# Residue replacements in a minibinder against a BrnT family toxin

The target is a bacterial BrnT family toxin.

Target sequence: MRIRWHEPKRQQVLSQRQIDVAQLDELFELPYIEDQRNDDPEQYRVIGFAGGRLVSFIIEYREDQFGDFVWVVTAWHATLQEQRAYEREVY

Starting minibinder sequence: MSVAEIKEQLREYQKQLRAVRRALKATGGSPEAAAQRDALLRSIYDFLSSDPNLAFLSEEVRALGSETDPKAKEEAGQKALQKGLFKL

The predicted pose of the binder on its target:
């Protein structure tokens, strides 16, 4: 799966939250949950493990001349509510 | 089908469900887009019902098959696809 991001935003999230959005690759290889966060722009939240921690990412499903890719908007450490949702759906 | 082939089909159904939602939004719920959604949900139901490797989804498949409200049926389909992907 191809994953892309805005590099200045990646550096911002890394410095402010100690999350590297490039680690979304790891999330897709492990159990995760997804829900639609917004219609316009069409955005989804995915919650799963990346970098050994439970993380929430905001993503978009996009397409270019090489096919489908996922655009990462931002990320944060899963809130308590999000952790509970993950545990209910995965376990 | 192999587990890998089943997972690929489940991801393809998720992509198709996103495309149908876009069509419904873009057309204001046209009969053609609604028919596409209904046909897709039927295909998902048939697929999830057909493979012994997906028998663990029996509750989700039953909910999908019994739901009559189109939006609730769509949500049931999405939930079944997600559970198939991370439990399989």
């Amino acid at each position: 799966m191809r994953i892309r991001w805005h590099e200045p935003k990646r550096q911002q999230v890394l410095s402010q939250r100690q999350i590297d959005v490039a680690q979304l690759d790891e999330l897709f290889e492990l159990p995760y949950i997804e829900d639609q966060r917004n219609d316009d722009p069409e955005q989804y939240r995915v919650i799963g493990f990346a970098g050994g921690r439970l993380v929430s990412f905001i993503i978009e499903y996009r397409e270019d001349q090489f096919g489908d890719f996922v655009w990462v908007v931002t990320a944060w450490h899963a809130t308590l509510q999000e952790q509970r949702a993950y545990e209910r759906e995965v376990y | 089908m192999s587990v890998a082939e089943i997972k690929e089909q489940l991801r393809e159904y998720q992509k198709q469900l996103r495309a149908v939602r876009r069509a419904l939004k873009a057309t204001g719920g046209s009969p053609e887009a609604a028919a596409q959604r209904d046909a897709l949900l039927r295909s998902i139901y048939d697929f999830l019902s057909s493979d012994p490797n997906l028998a663990f989804l029996s509750e989700e498949v039953r909910a999908l098959g019994s739901e009559t409200d189109p939006k609730a049926k769509e949500e049931a389909g999405q939930k079944a696809l997600q559970k198939g992907l991370f439990k399989l």

All structures and effects on binding described here come from computation, and none has been measured experimentally.

## 1. Phe86→Arg

In the starting binder, Phe86 of helix 4 rests against target Pro31, Glu89 and Val90. Replacing it with arginine is predicted to improve binding, and this design becomes the parent sequence. Arg86 keeps those neighbours, reaches target Ile33 and forms a salt bridge with Glu89, while binder Arg22 gains a hydrogen bond to the backbone of target Tyr61. Arginine may suit this mixed patch because its aliphatic stem covers nonpolar residues and its charged tip pairs with the glutamate.

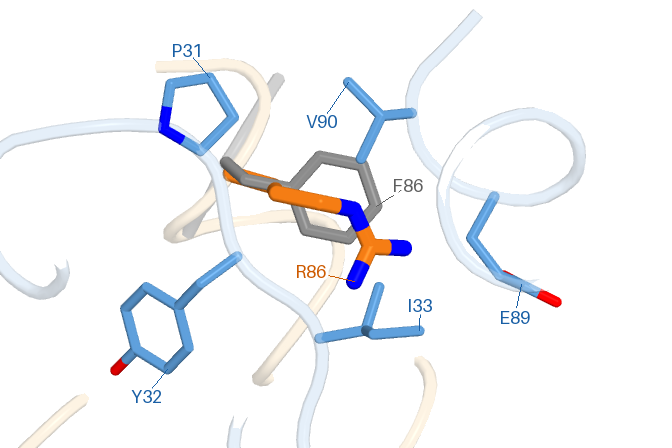
Phe86→Arg, with the old side chain in gray, the new one in orange and target Pro31, Tyr32, Ile33, Glu89 and Val90 in blue. Here and below, any dashes link polar atoms that lie close in one sampled model; only those that persist from model to model count as bonds in the text.

## 2. Lys15→Ile/Arg86→Pro

Binder Lys15, in helix 1, forms a salt bridge with target Asp68, and Arg86 covers target Pro31, Ile33, Glu89 and Val90. Together the replacements severely impair predicted binding, so the parent sequence stays. No reliable bound arrangement emerges. Neither new residue can form a salt bridge, and proline may also distort helix 4, but these effects cannot be separated.

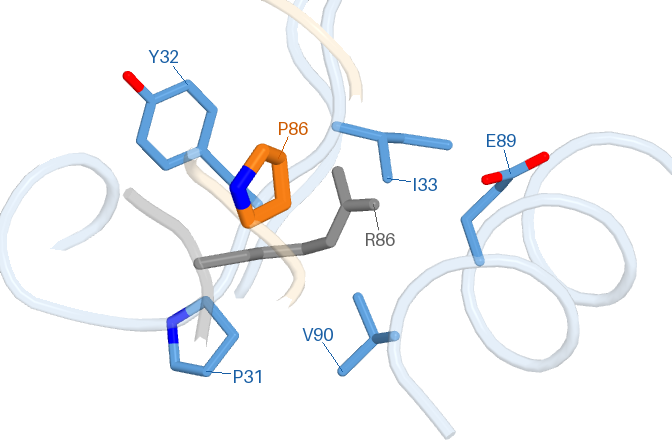
Arg86→Pro beside target Pro31, Ile33, Glu89 and Val90.

## 3. Lys7→Arg

Lys7, early in binder helix 1, has no persistent contact with the target. Predicted binding is essentially unchanged with arginine, and the replacement is not kept. Arg7 also finds no lasting partner in this design, consistent with a neutral exchange of one positive side chain for another.

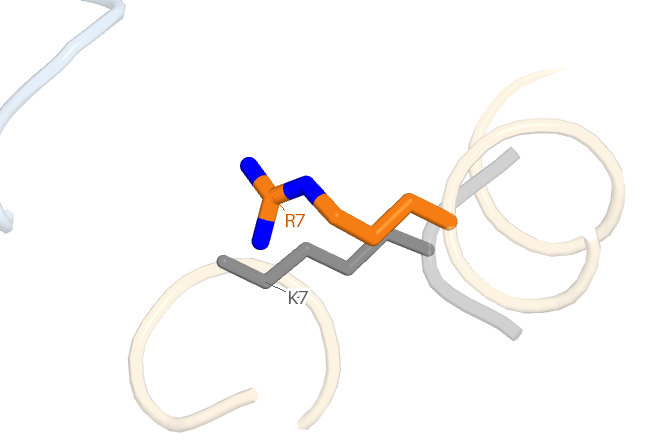
Lys7→Arg, with no target residue near enough to draw.

## 4. Gln82→Asn

Gln82 of binder helix 4 lies against target Glu34 and hydrogen-bonds to its backbone. Asparagine is predicted to impair binding and is not carried forward. It only grazes Glu34, without the hydrogen bond. Elsewhere, binder Lys25 loses its bond to the backbone of target Asp39, although binder Lys87 settles against target Val90. The amide, on a side chain one methylene shorter, probably cannot reach its partner.

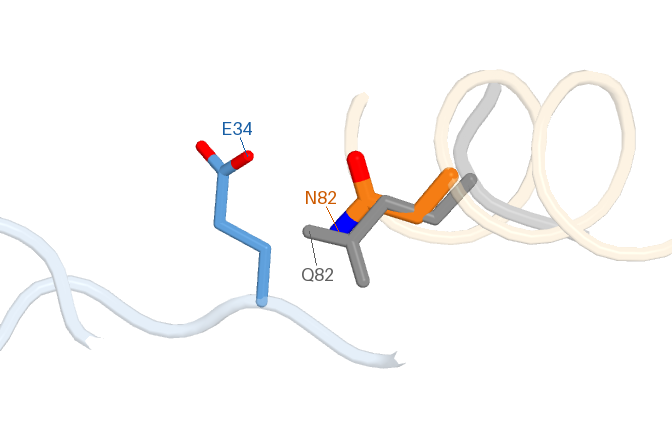
Gln82→Asn next to target Glu34.

## 5. Arg18→Ile/Arg21→Tyr

In binder helix 1, Arg18 lies against target Tyr44 and Tyr61, whereas Arg21 only brushes target Gln36 and Tyr44. Modelled binding is greatly impaired, and the parent sequence is retained. The binder cannot be placed with confidence. A short, branched isoleucine may be a poor substitute for arginine along the aromatic rings, though the new tyrosine could also contribute.

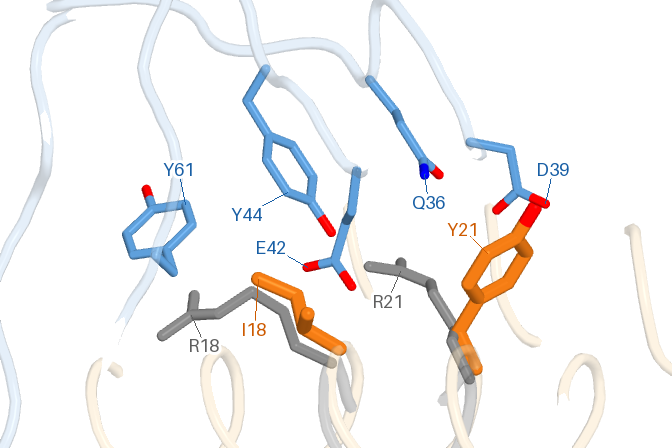
Arg18→Ile/Arg21→Tyr overlaid on the parent pose, with target Gln36, Asp39, Glu42, Tyr44 and Tyr61.

## 6. Val61→Ile

Binder Val61 belongs to helix 3 and makes no stable contact with the target. Isoleucine leaves predicted binding about the same, so valine stays. The larger side chain likewise remains off the interface, and its extra carbon appears to be tolerated in this sequence.

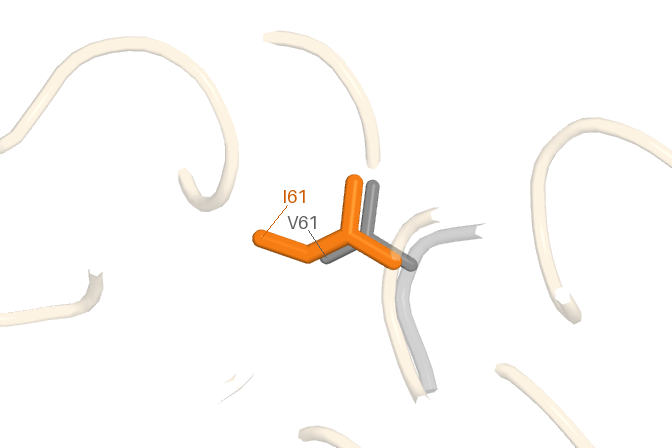
Val61→Ile, with no target residue within drawing range.

## 7. Arg18→Gly

This replacement removes the binder side chain that meets target Tyr44 and Tyr61. The computed result is a large impairment of binding, and the design is dropped. It has no well-defined position on the target. As a single replacement, it shows that position 18 matters in its own right, probably through contact with the tyrosines, although glycine may also destabilize helix 1.

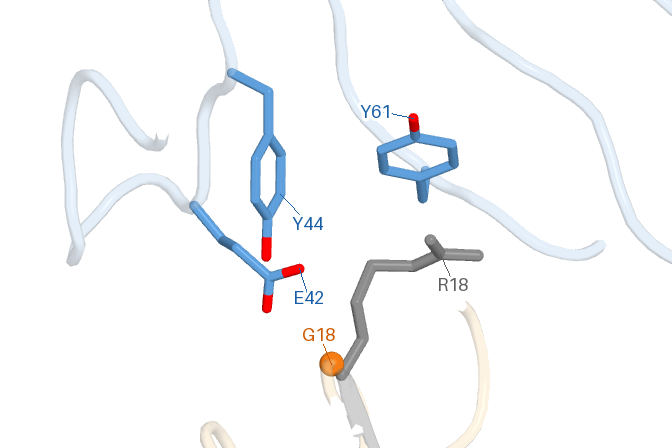
Arg18→Gly superimposed on the parent pose, near target Glu42, Tyr44 and Tyr61.

## 8. Gln82→Met/Arg86→Glu

On binder helix 4, Gln82 bonds to the backbone of target Glu34, and Arg86 pairs with target Glu89 beside Pro31, Ile33 and Val90. The combination is predicted to impair binding sharply and is not kept. No dependable complex is obtained. Methionine lacks the hydrogen-bonding amide, and glutamate would bring a negative charge next to Glu89, so either could account for the loss.

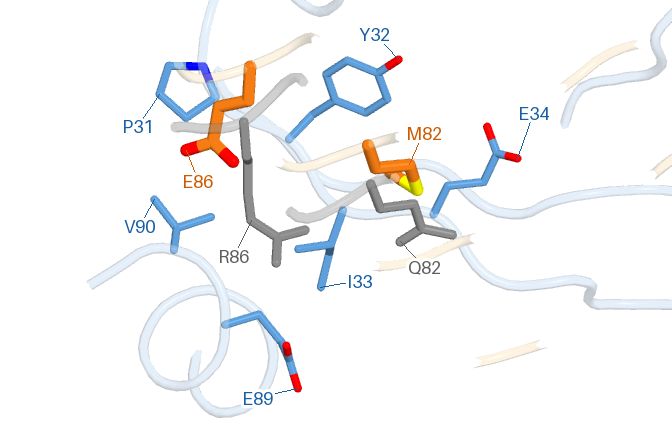
Gln82→Met/Arg86→Glu with target Pro31, Ile33, Glu34, Glu89 and Val90.

## 9. Arg18→Lys/Arg21→Met/Lys25→Ser

Along binder helix 1, Arg18 contacts target Tyr44 and Tyr61, Arg21 skims target Gln36 and Tyr44, and Lys25 bonds to the backbone of target Asp39. Predicted binding is heavily impaired, leaving the parent sequence in place. The binding geometry is too uncertain to assign contacts. Keeping a positive charge at position 18 is not enough here, perhaps because the flat guanidinium group is lost along with the charges further along the helix.

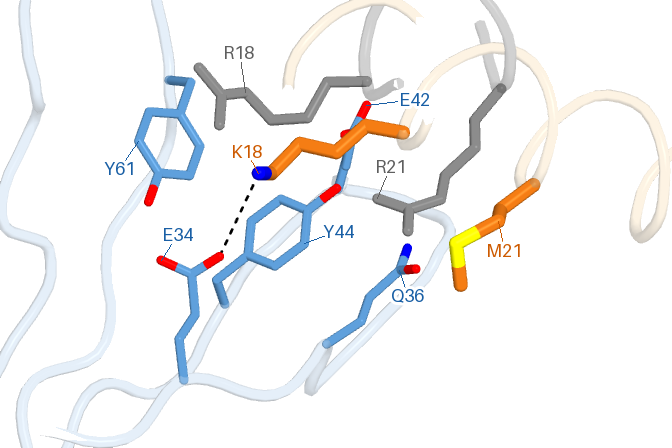
Arg18→Lys/Arg21→Met among target Glu34, Gln36, Glu42, Tyr44 and Tyr61.

## 10. Lys15→Tyr/Arg22→Asn/Lys25→Tyr

Binder Lys15 and Arg22 form salt bridges with target Asp68 and Glu42, respectively. Arg22 also bonds to the backbone of target Tyr61, and binder Lys25 to that of target Asp39. These replacements strongly impair computed binding and are discarded. The binder has no convincing placement even with Arg18 intact, which suggests that the surrounding basic residues collectively matter on this acidic surface.

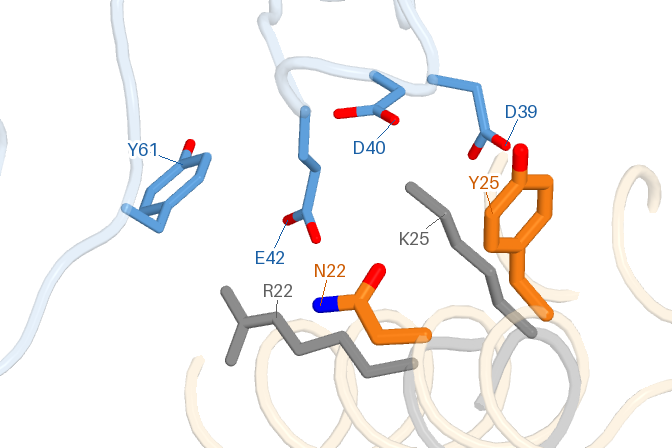
Arg22→Asn/Lys25→Tyr laid onto the parent pose, with target Asp39, Asp40, Glu42 and Tyr61.

## 11. Lys15→Tyr/Arg18→Tyr/Gln82→Arg

In the parent sequence, Lys15 pairs with target Asp68, Arg18 meets target Tyr44 and Tyr61, and Gln82 bonds to the backbone of target Glu34. A large impairment of binding is predicted, and none of the replacements is retained. The bound orientation is unresolved. Bulky neutral rings may be unable to stand in for the basic residues of helix 1, but the simultaneous change in helix 4 obscures the cause.

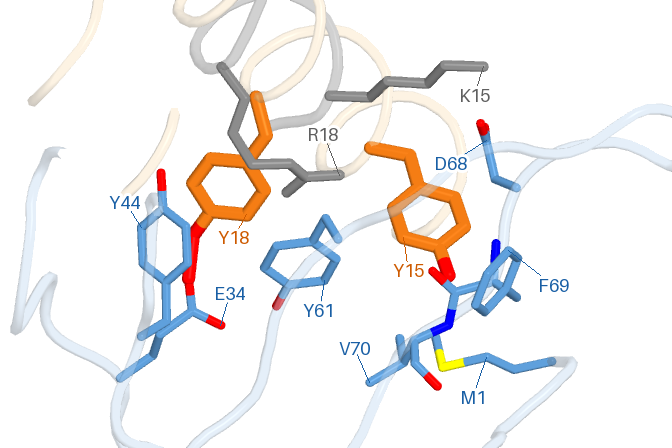
Lys15→Tyr/Arg18→Tyr with target residues including Glu34, Tyr44, Tyr61 and Asp68.

## 12. Lys7→Arg/Ile44→Val/Arg86→Phe

Binder Lys7 and Ile44, the latter in helix 2, lack lasting target contacts, while Arg86 lies on target Pro31, Ile33 and Val90 and pairs with Glu89. The replacements are predicted to improve binding, and all three enter the parent sequence.

Arg7 now hydrogen-bonds to the backbone of target Phe28. The restored Phe86 gives up the salt bridge but spreads across target Pro31, Tyr32, Ile33, Tyr86, Glu89 and Val90, a broader patch than it covers in the starting binder. Since Lys7→Arg alone is neutral in design 3 and arginine outperforms phenylalanine in design 1, the gain seems to depend on the combination.

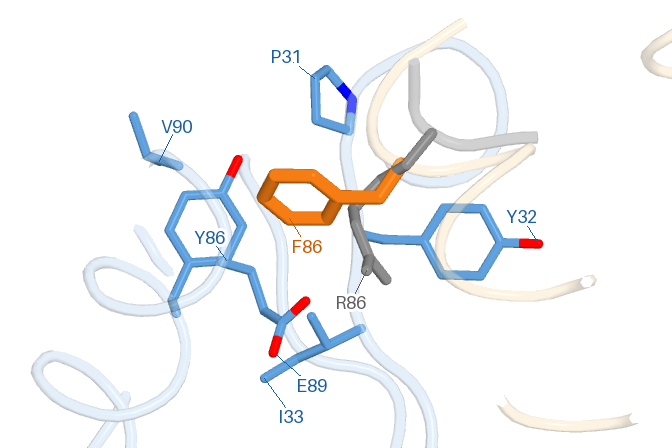
Arg86→Phe with target Pro31, Tyr32, Ile33, Tyr86, Glu89 and Val90.

## 13. Val61→Ile

The replacement from design 6 is made in the current parent sequence, where Val61 of helix 3 still has no regular target partner. This time it impairs predicted binding, and valine is kept. Ile61 makes no stable target contact either, so the contacts do not explain the difference.

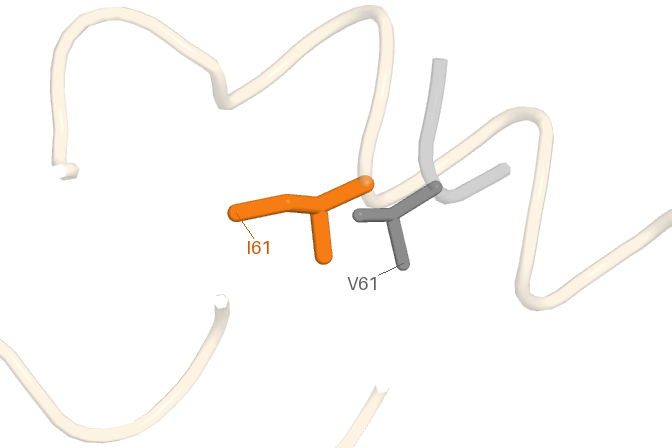
Val61→Ile, with no target residue close enough to appear.

## 14. Arg11→Phe

Arg11 in binder helix 1 makes only glancing contact with target Met1, Phe28 and Tyr32. Modelled binding improves with phenylalanine, which joins the parent sequence. Its ring sits against target Tyr32. A rigid, nonpolar side chain probably matches this aromatic neighbourhood better than a flexible, charged one.

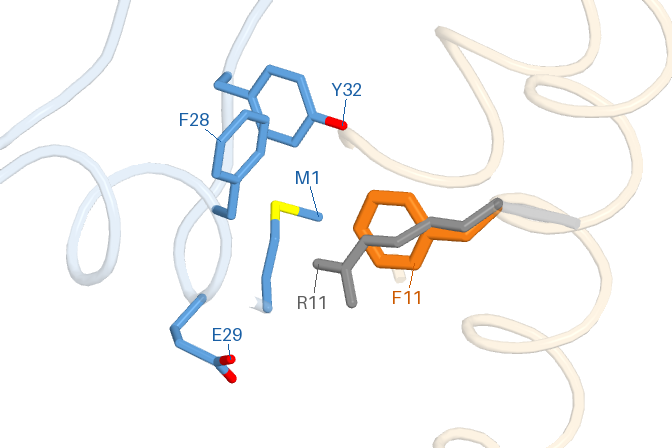
Arg11→Phe near target Met1, Phe28, Glu29 and Tyr32.

## 15. Lys15→Asn/Arg18→Val

Binder Lys15 supplies the salt bridge to target Asp68, and Arg18 leans on target Tyr44 and Tyr61. Changing both is predicted to impair binding severely, so the parent sequence stands. No trustworthy docking position is found. Both new residues are shorter and uncharged, and probably lack the reach and electrostatic attraction of the originals.

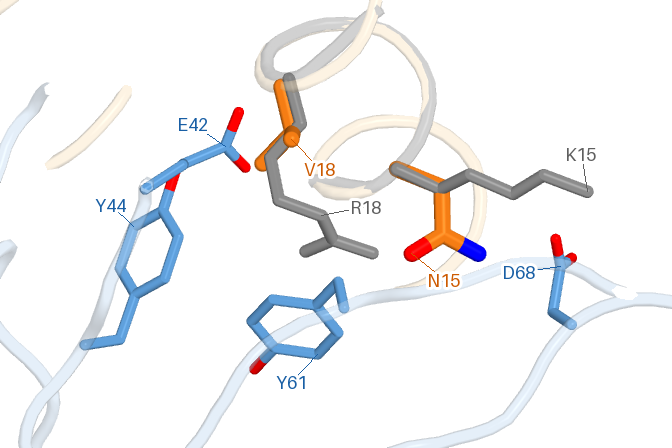
Lys15→Asn/Arg18→Val overlaid on the parent pose, with target Glu42, Tyr44, Tyr61 and Asp68.

## 16. Phe86→Trp/Lys87→Arg

Binder Phe86 covers target Pro31, Tyr32, Ile33, Tyr86, Glu89 and Val90, and its neighbour Lys87 bonds to the backbone of target Glu89 and Val90. Although chemically conservative, the pair greatly impairs computed binding and is not adopted. Trp86 retains only Pro31 and Val90, and Arg87 has no steady partner. Binder Phe11 also leaves target Tyr32, and Arg22 loses its bond to target Tyr61. These distant losses suggest that one or both larger side chains shift the whole binder.

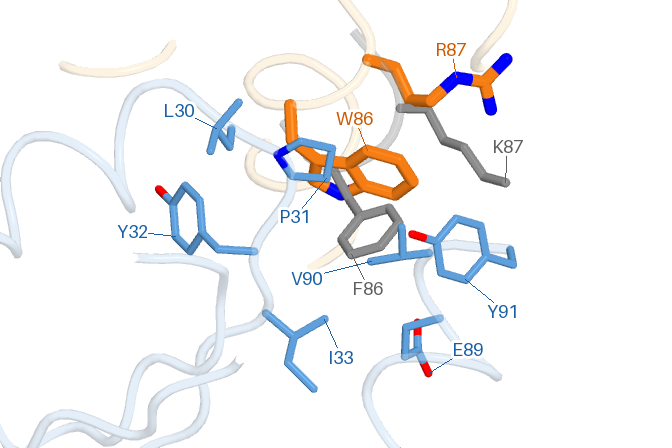
Phe86→Trp/Lys87→Arg beside target Leu30 through Ile33 and Glu89 through Tyr91.

## 17. Val3→Ile/Gly84→Ala

Neither Val3 in binder helix 1 nor Gly84 in helix 4 touches the target consistently. Binding is predicted to improve, and both replacements pass into the parent sequence. The new residues also lack steady target contacts, so direct interactions do not explain the gain. Alanine favors helices more than glycine does and may steady the segment bearing binder Gln82, Phe86 and Lys87, but its effect is not isolated from that of Ile3.

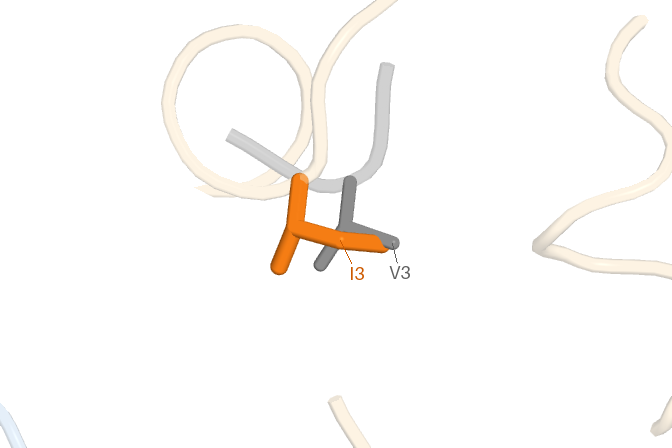
Val3→Ile, with no target residue near enough to be shown.

## 18. Arg18→Lys/Phe86→Arg

Binder Arg18 rests on target Tyr44 and Tyr61, and Phe86 occupies the target patch of Pro31 through Ile33, Tyr86, Glu89 and Val90. The prediction is for strongly impaired binding, and the parent sequence is unchanged.

Lys18 keeps its tyrosine neighbours and adds a salt bridge to target Glu34, while Arg86 pairs with Glu89 but otherwise holds only Ile33. Binder Arg7 gains contact with target Leu30, including a backbone hydrogen bond, and Phe11 moves from target Tyr32 to Tyr61. Binder Arg22 and Gln82 lose their bonds to the target backbone. The new salt bridges apparently cannot offset this rearrangement and the reduced nonpolar coverage.

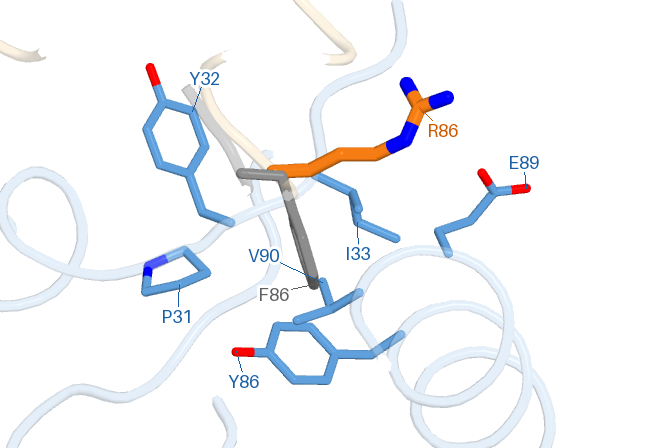
Phe86→Arg among target Pro31, Tyr32, Ile33, Tyr86, Glu89 and Val90.

## 19. Phe11→Leu/Arg18→Ile

In the parent sequence, Phe11 now nestles against target Met1, Phe28 and Tyr32, and Arg18 against target Tyr44 and Tyr61. The aliphatic replacements are predicted to impair binding greatly and are not kept. The complex is too uncertain to interpret in detail. The result matches every other design lacking Arg18, though loss of the aromatic ring at position 11 may add to it.

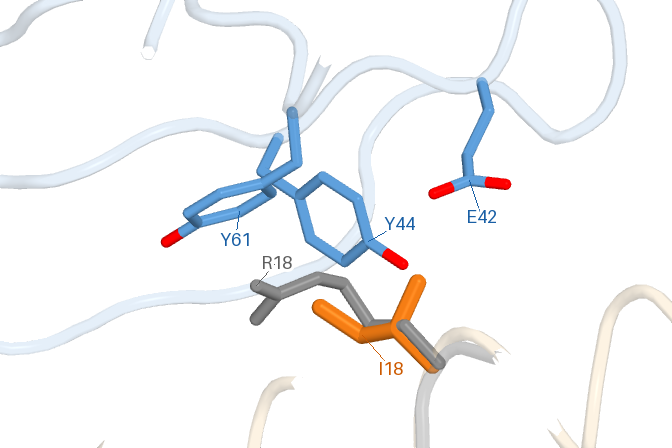
Arg18→Ile superimposed on the parent pose, beside target Glu42, Tyr44 and Tyr61.

## Final design and target preferences

Design 17 is the best overall, with a confidently modelled interface and much better predicted binding than the starting binder. Its net replacements are Val3→Ile/Lys7→Arg/Arg11→Phe/Ile44→Val/Gly84→Ala.

Final sequence: MSIAEIREQLFEYQKQLRAVRRALKATGGSPEAAAQRDALLRSVYDFLSSDPNLAFLSEEVRALGSETDPKAKEEAGQKALQKALFKL

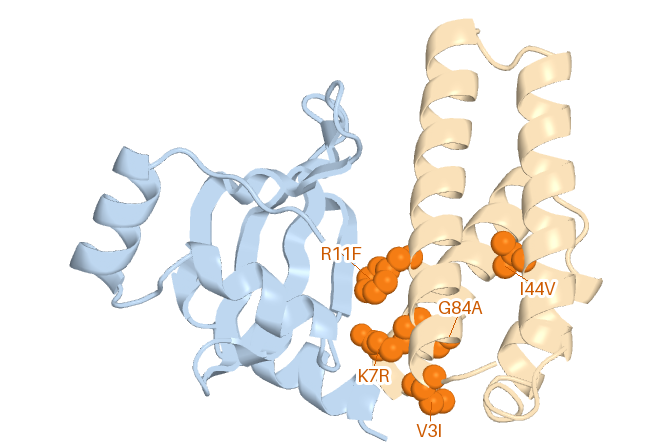
The final complex, with the target in pale blue, the binder in pale orange and side chains that differ from the start as orange spheres.

On binder helix 1, the predictions favor a row of long, basic side chains. Arg18 lies against target Tyr44 and Tyr61, while Lys15, Arg22 and Lys25 form salt bridges with target Asp68, Glu42 and Asp39, respectively. Every design altering this row has much poorer predicted binding, although only position 18 is tested alone. Earlier in the helix, they favor phenylalanine at position 11, against target Met1, Phe28 and Tyr32, accompanied by an arginine at position 7 that can reach the Phe28 backbone.

On helix 4, the predictions favor glutamine at position 82, long enough to bond to the backbone of target Glu34, and retain Lys87 against the backbone of target Glu89 and Val90. Position 86 does best with a side chain that broadly covers the patch around target Pro31, Ile33 and Val90. Arginine serves in the starting background and phenylalanine in the final one.

The predictions argue against replacing Arg18, stripping positive charge from positions 15, 22 and 25, or shortening Gln82. They also disfavor the combinations that put proline, glutamate or tryptophan at position 86, and those that gain salt bridges at the cost of nonpolar coverage and hydrogen bonds to the target backbone.